The surface that the binder covered on its target, the excreted virulence factor EspC of the type VII (ESX) secretion system of Actinomycetes, was almost entirely helical. One stretch was rich in glycine and alanine, with an acidic patch at one end, while the other was largely polar and carried a tryptophan. All structures and binding effects described here were computed with a model, and none was measured.

Target sequence: MPDHPLESIYNARTELENAAQSQRHTRLDEMDWTAYGSALVGTLGAMAAFAGELVSQIDENDRERLYRHALQDHPHEALDRAVEHLSSLRQVLNQASEQAQGYWAEVQHIQETTALPSDETGDSR

Starting binder, a 79-residue minibinder: SSEDLEEELESLQNQLEFNEEQYKKTDKKIKKLEKKDDDDDDDKKKLSKLKLVRSDIKRDIKRLNKSILETRKEIQANQ

Backbone model:
Amino acid sequence: MPDHPLESIYNARTELENAAQSQRHTRLDEMDWTAYGSALVGTLGAMAAFAGELVSQIDENDRERLYRHALQDHPHEALDRAVEHLSSLRQVLNQASEQAQGYWAEVQHIQETTALPSDETGDSR
Amino acid sequence: SSEDLEEELESLQNQLEFNEEQYKKTDKKIKKLEKKDDDDDDDKKKLSKLKLVRSDIKRDIKRLNKSILETRKEIQANQ
């Protein structure tokens, strides 16, 4: 179990790098197409949520303490700009998750039009 | 900005609706395979993968609801 959330972030990066490397040598089957859609939506959403937690920590819990330690002054423009970048990153990651959602919808349409003869359904995958 | 937050809220709500729809579709596929209840190895693997997808979607729905709540609180704080 990781001792600090940063270690969890490093592990997630490593696992994504490992997954990308392994995918080069793995054939996608029809269920993988849909499962990756769900996984990508969730992964990007989790990254957005983490960025949101960082914004919340800085703005609500640690702003005065951080200013006192790091800047030695009342609120500083550089810190405000850093928080704005994190807030924008959260928004961009949510938009990226929408693109993964679009991929997911398209692969379901493909599965609907190429359904196996023994498994004919009206539902999208 | 207040405009950016409202755009984010709308995006999160659209994502929630999509995930709820996907949950229903996935659950229906699972129930259909469980009703079929055969010993085919391919059907068992498909069912296992679908259950993982269903669980993943449920986790995402929870995260999206929390994000929506927090975004609404942020919007209220700026009003």

The starting design had no reliably modelled position on the target. Each variant was built on the best design up to that point, called the template, and compared with it.

The Glu8 to Met variant, altered in the binder's first helix, was predicted to bind more tightly than the starting design. The complex now took a defined shape, with Met8 lying against the target's Arg90, Gln91 and Asn94. These residues are polar at their tips, but their carbon stems can support a flexible, nonpolar side chain, which may be why methionine suited the spot. This variant became the template.

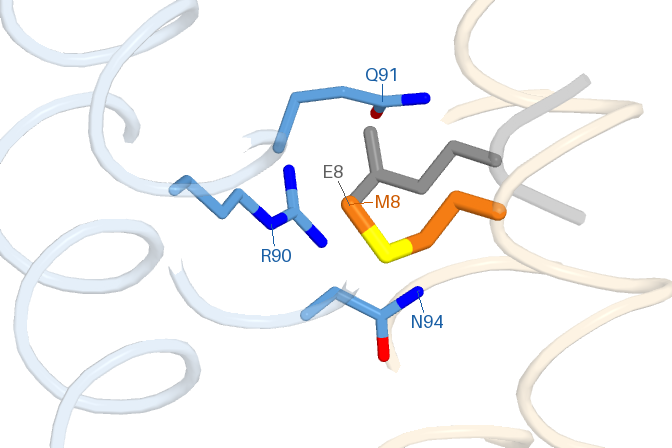
Glu8 to Met beside Arg90, Gln91 and Asn94, with the old side chain in gray, the new one in orange and the target's residues in blue. Each close-up shows one of several predicted models, with close polar atoms joined by dashes; some don't hold up in repeat predictions, and the text doesn't count them.

Changing Asn19 to Met together with Gln22 to Arg hurt predicted binding. In the template, both sat in the first helix near the target's Trp104: Gln22 rested on it, while Asn19 only grazed it, Val41 and Gln101. The variant could no longer be placed on the target with confidence, so the loss could not be traced to a contact or to either substitution. Both were discarded.

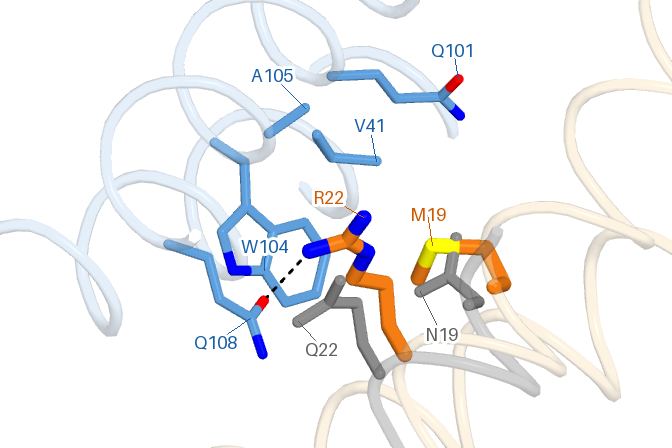
Asn19 to Met and Gln22 to Arg, with the target's Val41, Gln101, Trp104, Ala105 and Gln108.

For Asp60 to Asn, in the second helix, the computed consequence for complex formation was a gain. Asp60 had only brushed the target's Ser38, Val41 and Gly42, whereas Asn60 hydrogen-bonded to the backbone of Ser38. An amide can donate a hydrogen bond to a backbone carbonyl, which a charged carboxylate cannot, and it is also less costly to bury. Elsewhere, the binder's Gln22 settled against Gln108 and its Thr71 lost a hydrogen bond to Arg90. Asn60 was carried forward.

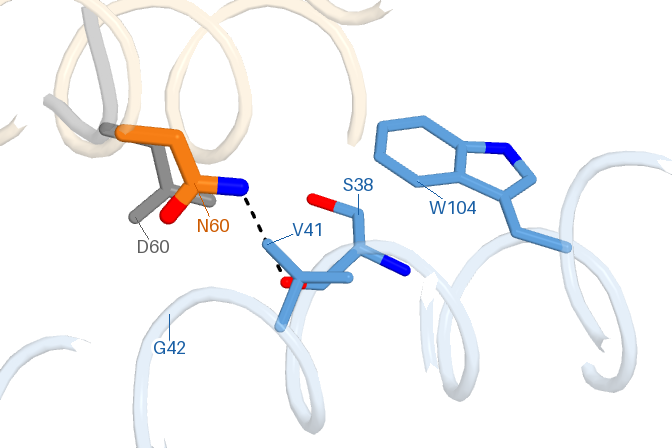
Asp60 to Asn, with the target's Ser38, Val41, Gly42 and Trp104.

The Arg63 to Leu variant was expected to bind about as well as the template. Both side chains lay over the target's Gly45 and Ala46, suggesting that this flat patch needed nonpolar cover and had little use for the charge. Hydrogen bonds appeared from the binder's Asn60 to Ser38 and from its Thr71 to Arg90, without a clear benefit. The template stayed as it was.

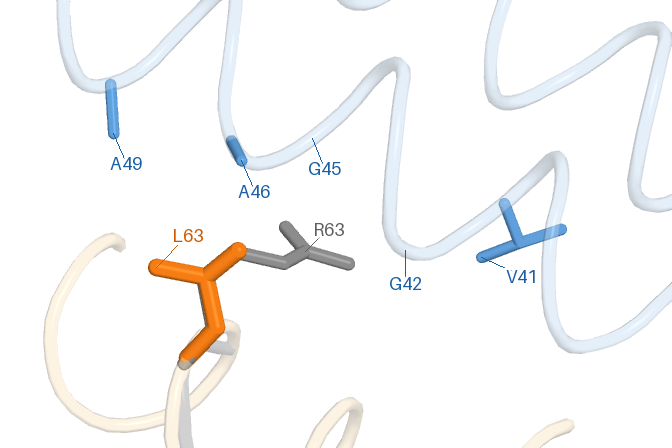
Arg63 to Leu, with the target's Val41, Gly42, Gly45, Ala46 and Ala49.

The paired substitutions Gln15 to Arg and Val53 to Leu helped binding in the model. In the first helix, Arg15 kept the glutamine's hydrogen bonds to the target's Asn94 and Ser97 and its contact with Gln101, and also packed along Asn94, Ser97 and Glu98. A long, positive side chain plausibly suits a polar surface bearing a glutamate. In the second helix, Leu53 touched Ala35 just as valine had. The binder's Asn60 gained a hydrogen bond to Ser38, and its Ser11 lost one to Asn94. Contacts changed more at position 15, but neither substitution was tested alone, and both entered the template.

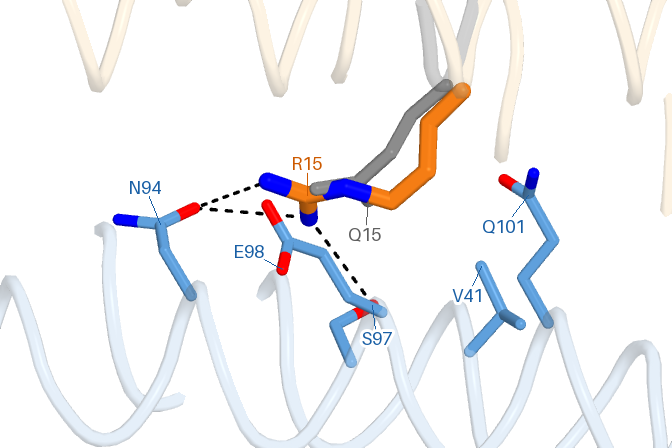
Gln15 to Arg, with the target's Val41, Asn94, Ser97, Glu98 and Gln101.

Asp56 to Ser brought a predicted loss in complex formation. From the second helix, Asp56 had hydrogen-bonded to the target's Ser38 and to the backbone of Ala39. Serine held on to Ser38 but not Ala39, probably because it is shorter and has only a hydroxyl to offer. A new hydrogen bond from the binder's Gln22 to Gln108 did not make up the difference, and Asp56 was retained.

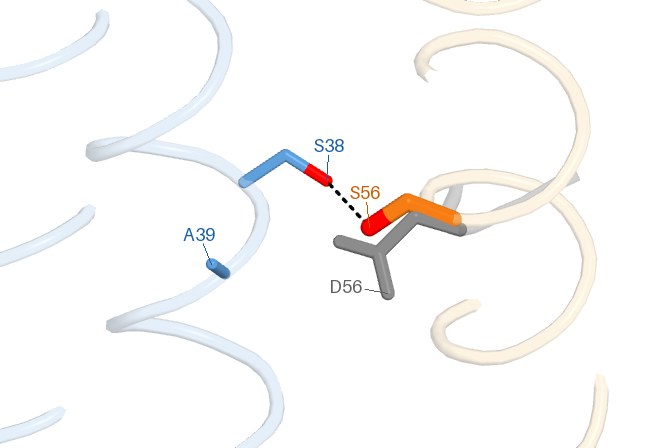
Asp56 to Ser, with the target's Ser38 and Ala39.

The Lys49 to Arg variant was predicted to hold the target about as tightly as the template did. Either side chain reached from the second helix to form salt bridges with the target's Asp29 and Asp32 while leaning on Met31. The acidic patch seemed indifferent to which long, positive residue it met, and lysine stayed.

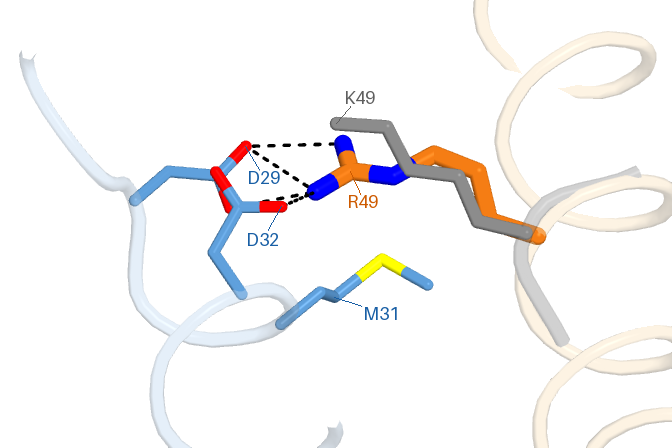
Lys49 to Arg, with the target's Asp29, Met31 and Asp32.

Combining Arg63 to Leu with Leu64 to Phe improved predicted binding. Leu63 gave up the arginine's hydrogen bond to the backbone of the target's Gly42 and packed over Gly42, Gly45 and Ala46. Leu64 had made no lasting contact, but the larger phenylalanine reached Val41. The binder's Asp4 also gained a hydrogen bond to Gln91. Since Leu63 alone had been neutral on an earlier template, the gain probably came from Phe64 or from the two together covering this nonpolar patch. Both were kept.

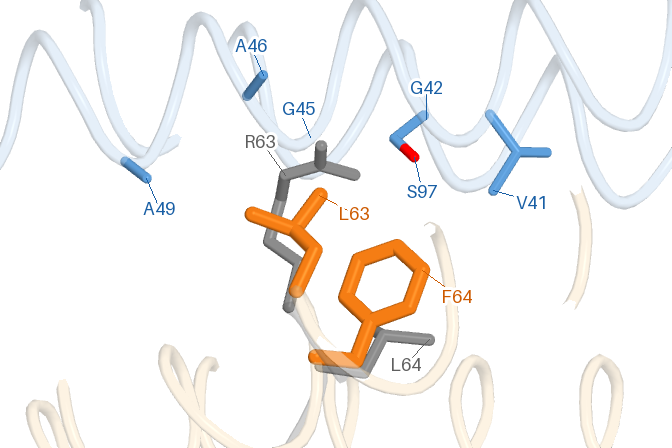
Arg63 to Leu and Leu64 to Phe, with the target's Val41, Gly42, Gly45, Ala46, Ala49 and Ser97.

For Asp4 to Gly with Asn19 to Arg, the modelled effect on complex formation was a large loss. Near the start of the first helix, glycine gave up the hydrogen bond and most of the packing that Asp4 had made with the target's Gln91, and the binder's Met8 slipped off Arg90. Arg19 kept the asparagine's contact with Trp104, reached Val41 and hydrogen-bonded to Gln101, while the binder's Asn60 bonded to the backbone of Gly42. Added contacts thus did not guarantee a better design. Glycine may have loosened the helix, or arginine may have been costly to bury, but the two effects could not be separated. Neither substitution was kept.

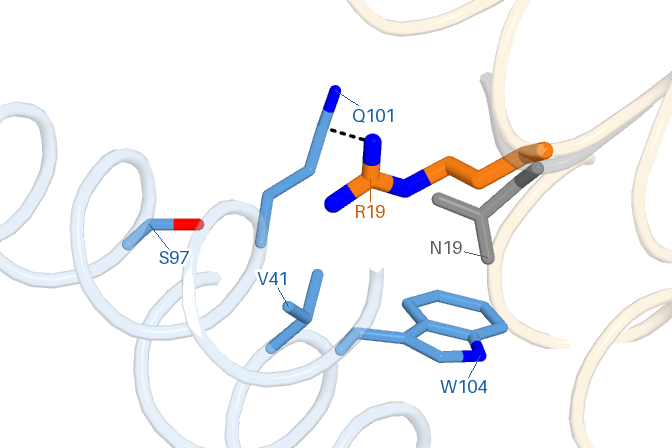
Asn19 to Arg, with the target's Val41, Ser97, Gln101 and Trp104.

The Leu5 to Glu variant was expected to bind much as the template did. Leu5 had scarcely touched the target's Arg90, and glutamate formed no stable contact despite its complementary charge. The binder's Leu53 gained contact with Thr34, and its Asp4 left Gln91, which suggested that this interaction at the rim was not essential. The template was unchanged.

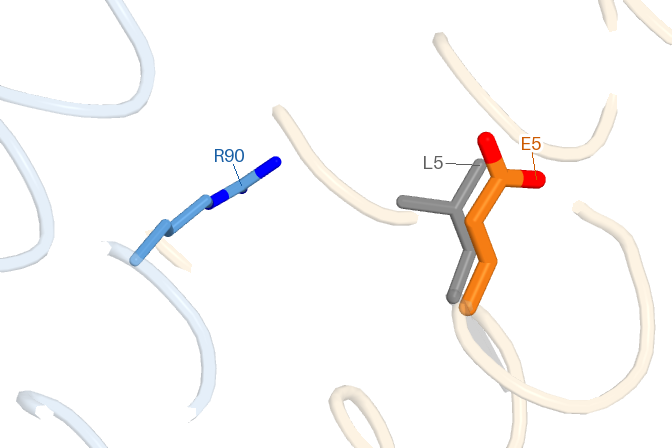
Leu5 to Glu, with the target's Arg90.

Leu5 to Pro together with Lys49 to Asn weakened predicted binding. Asn49 still touched the target's Met31, as the binder's Leu53 now did too, but the salt bridges to Asp29 and Asp32 were gone. Pro5 made no lasting contact and may have distorted the first helix, since Asp4 left Gln91 and Met8 left Arg90. Either substitution could have been responsible, and both were dropped.

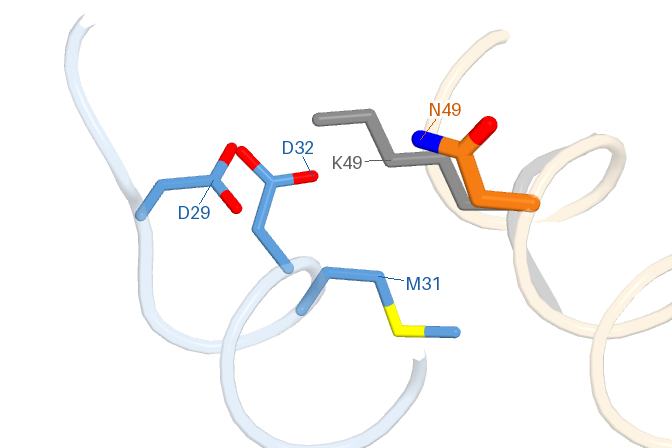
Lys49 to Asn, with the target's Asp29, Met31 and Asp32.

The computed result of Leu53 to Phe was a loss in complex formation. Leucine had lightly touched the target's Met31, Thr34, Ala35 and Ser38, whereas phenylalanine pressed against Thr34, Ala35, Ser38 and Trp104. The binder's Asp4 lost its hydrogen bond to Gln91. The contacts did not readily explain the outcome, although a rigid ring might have been too bulky here. Leu53 remained.

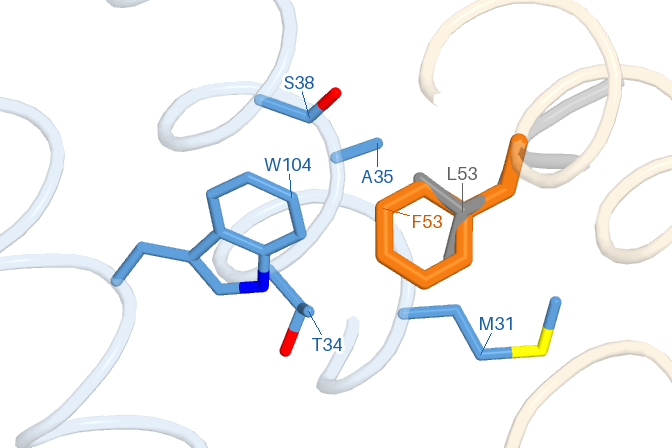
Leu53 to Phe, with the target's Met31, Thr34, Ala35, Ser38 and Trp104.

The Asp56 to Ala variant was predicted to bind less tightly than the template. With only a methyl group, alanine could not hydrogen-bond to the target's Ser38 or the Ala39 backbone and merely grazed Ser38. Taken with the serine variant, this suggested that the position needed the reach and polarity of aspartate, which was again retained.

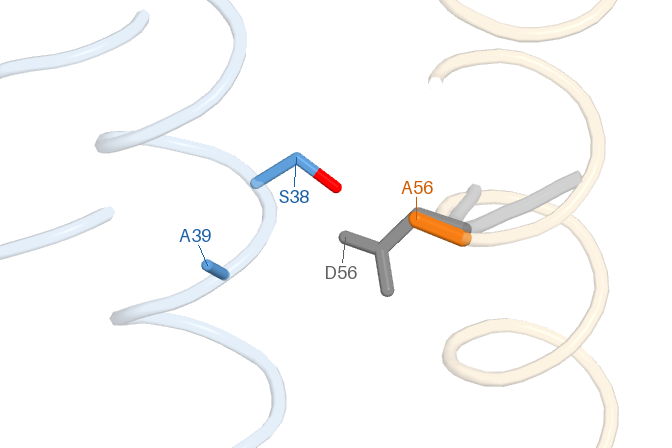
Asp56 to Ala, with the target's Ser38 and Ala39.

Changing Asp56 to Phe and Leu63 to Ser hurt modelled binding severely. Phe56 lost the hydrogen bonds to the target's Ser38 and Ala39 and, for all its size, hardly met Ser38. The small, polar Ser63 no longer covered Gly42, Gly45 and Ala46. The binder's Leu53 packed on Ala35, but the second helix had lost both a polar and a nonpolar hold, and each loss may have contributed. The variant was set aside.

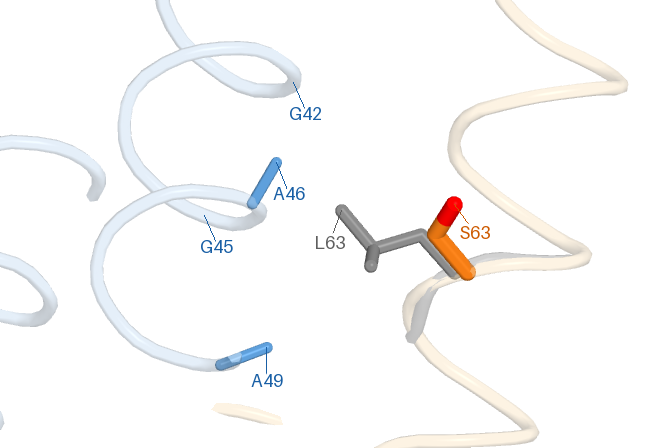
Leu63 to Ser, with the target's Gly42, Gly45, Ala46 and Ala49.

Reverting Asn60 to Asp led to a large predicted loss in complex formation. Aspartate still hydrogen-bonded to the target's Ser38, but no longer to its backbone. In the first helix, Asp4 also left Gln91 and Arg15 lost its hydrogen bond to Asn94. The two residues are nearly identical in shape, so this result, like the earlier gain from the opposite substitution, pointed to a need for a neutral hydrogen-bond donor. Asn60 stayed.

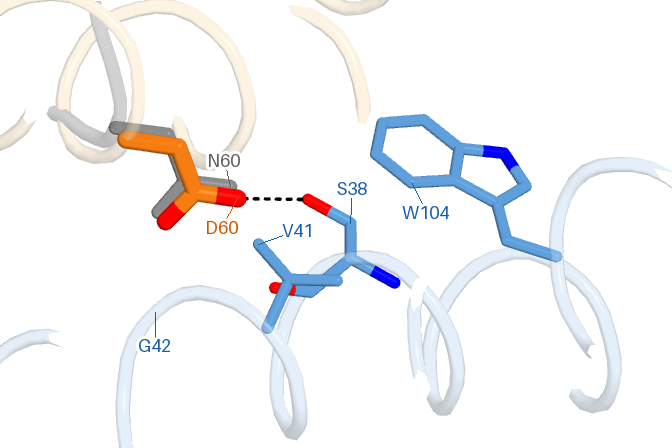
Asn60 to Asp, with the target's Ser38, Val41, Gly42 and Trp104.

The variant with Met8 to Thr and Lys49 to Phe was expected to bind far less tightly than the template. The short threonine lost methionine's packing on the target's Arg90, Gln91 and Asn94. Phe49 touched Met31 and Ala35 but had no charge to offer Asp29 and Asp32. The binder's Asp4 left Gln91, and its Arg15 traded a hydrogen bond to Asn94 for bonds to Gln101 and the Ser97 backbone, while Asn19 also bonded to Gln101. Both ends of the interface had been disturbed, so the loss could not be assigned to one substitution. Neither was adopted.

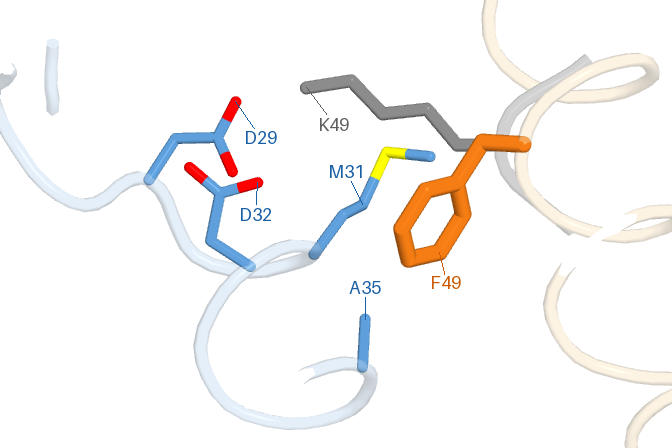
Lys49 to Phe, with the target's Asp29, Met31, Asp32 and Ala35.

The best design overall was therefore the template carrying Glu8 to Met, Gln15 to Arg, Val53 to Leu, Asp60 to Asn, Arg63 to Leu and Leu64 to Phe. It was predicted to bind far better than the starting design, with a confidently modelled interface.

Final binder: SSEDLEEMLESLQNRLEFNEEQYKKTDKKIKKLEKKDDDDDDDKKKLSKLKLLRSDIKRNIKLFNKSILETRKEIQANQ

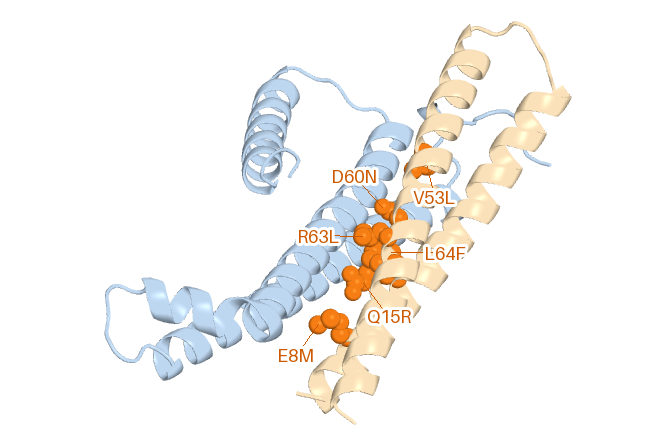
The whole final complex, with the target in pale blue, the binder in pale orange and the side chains that differ from the start as orange spheres.

The predictions favored a binder that matched each of its helices to a different kind of surface. On the first helix, they favored a long, nonpolar residue at position 8, lying on the target's Arg90, Gln91 and Asn94. The best design also had arginine at 15 along Asn94, Ser97 and Glu98, and gathered Phe18, Asn19 and Gln22, with Ile57 from the second helix, around the target's Trp104. Its salt bridges from Lys25 to Glu112 and from Glu74 to Arg90 were never tested by substitution.

On the second helix, the predictions favored lysine or arginine at 49 for the target's Asp29 and Asp32, aspartate at 56 and asparagine at 60 for hydrogen bonding around Ser38 and Ala39, and leucine at 63 with phenylalanine at 64 to cover the patch from Val41 to Ala46. They argued against a negative charge at 60, against serine or a nonpolar residue at 56, and against phenylalanine at 53. Less certainly, because these changes came in pairs, they disfavored removing the charge at 49, placing a short side chain at 8 or 63, enlarging the residues at 19 and 22, and putting glycine or proline near the start of the first helix.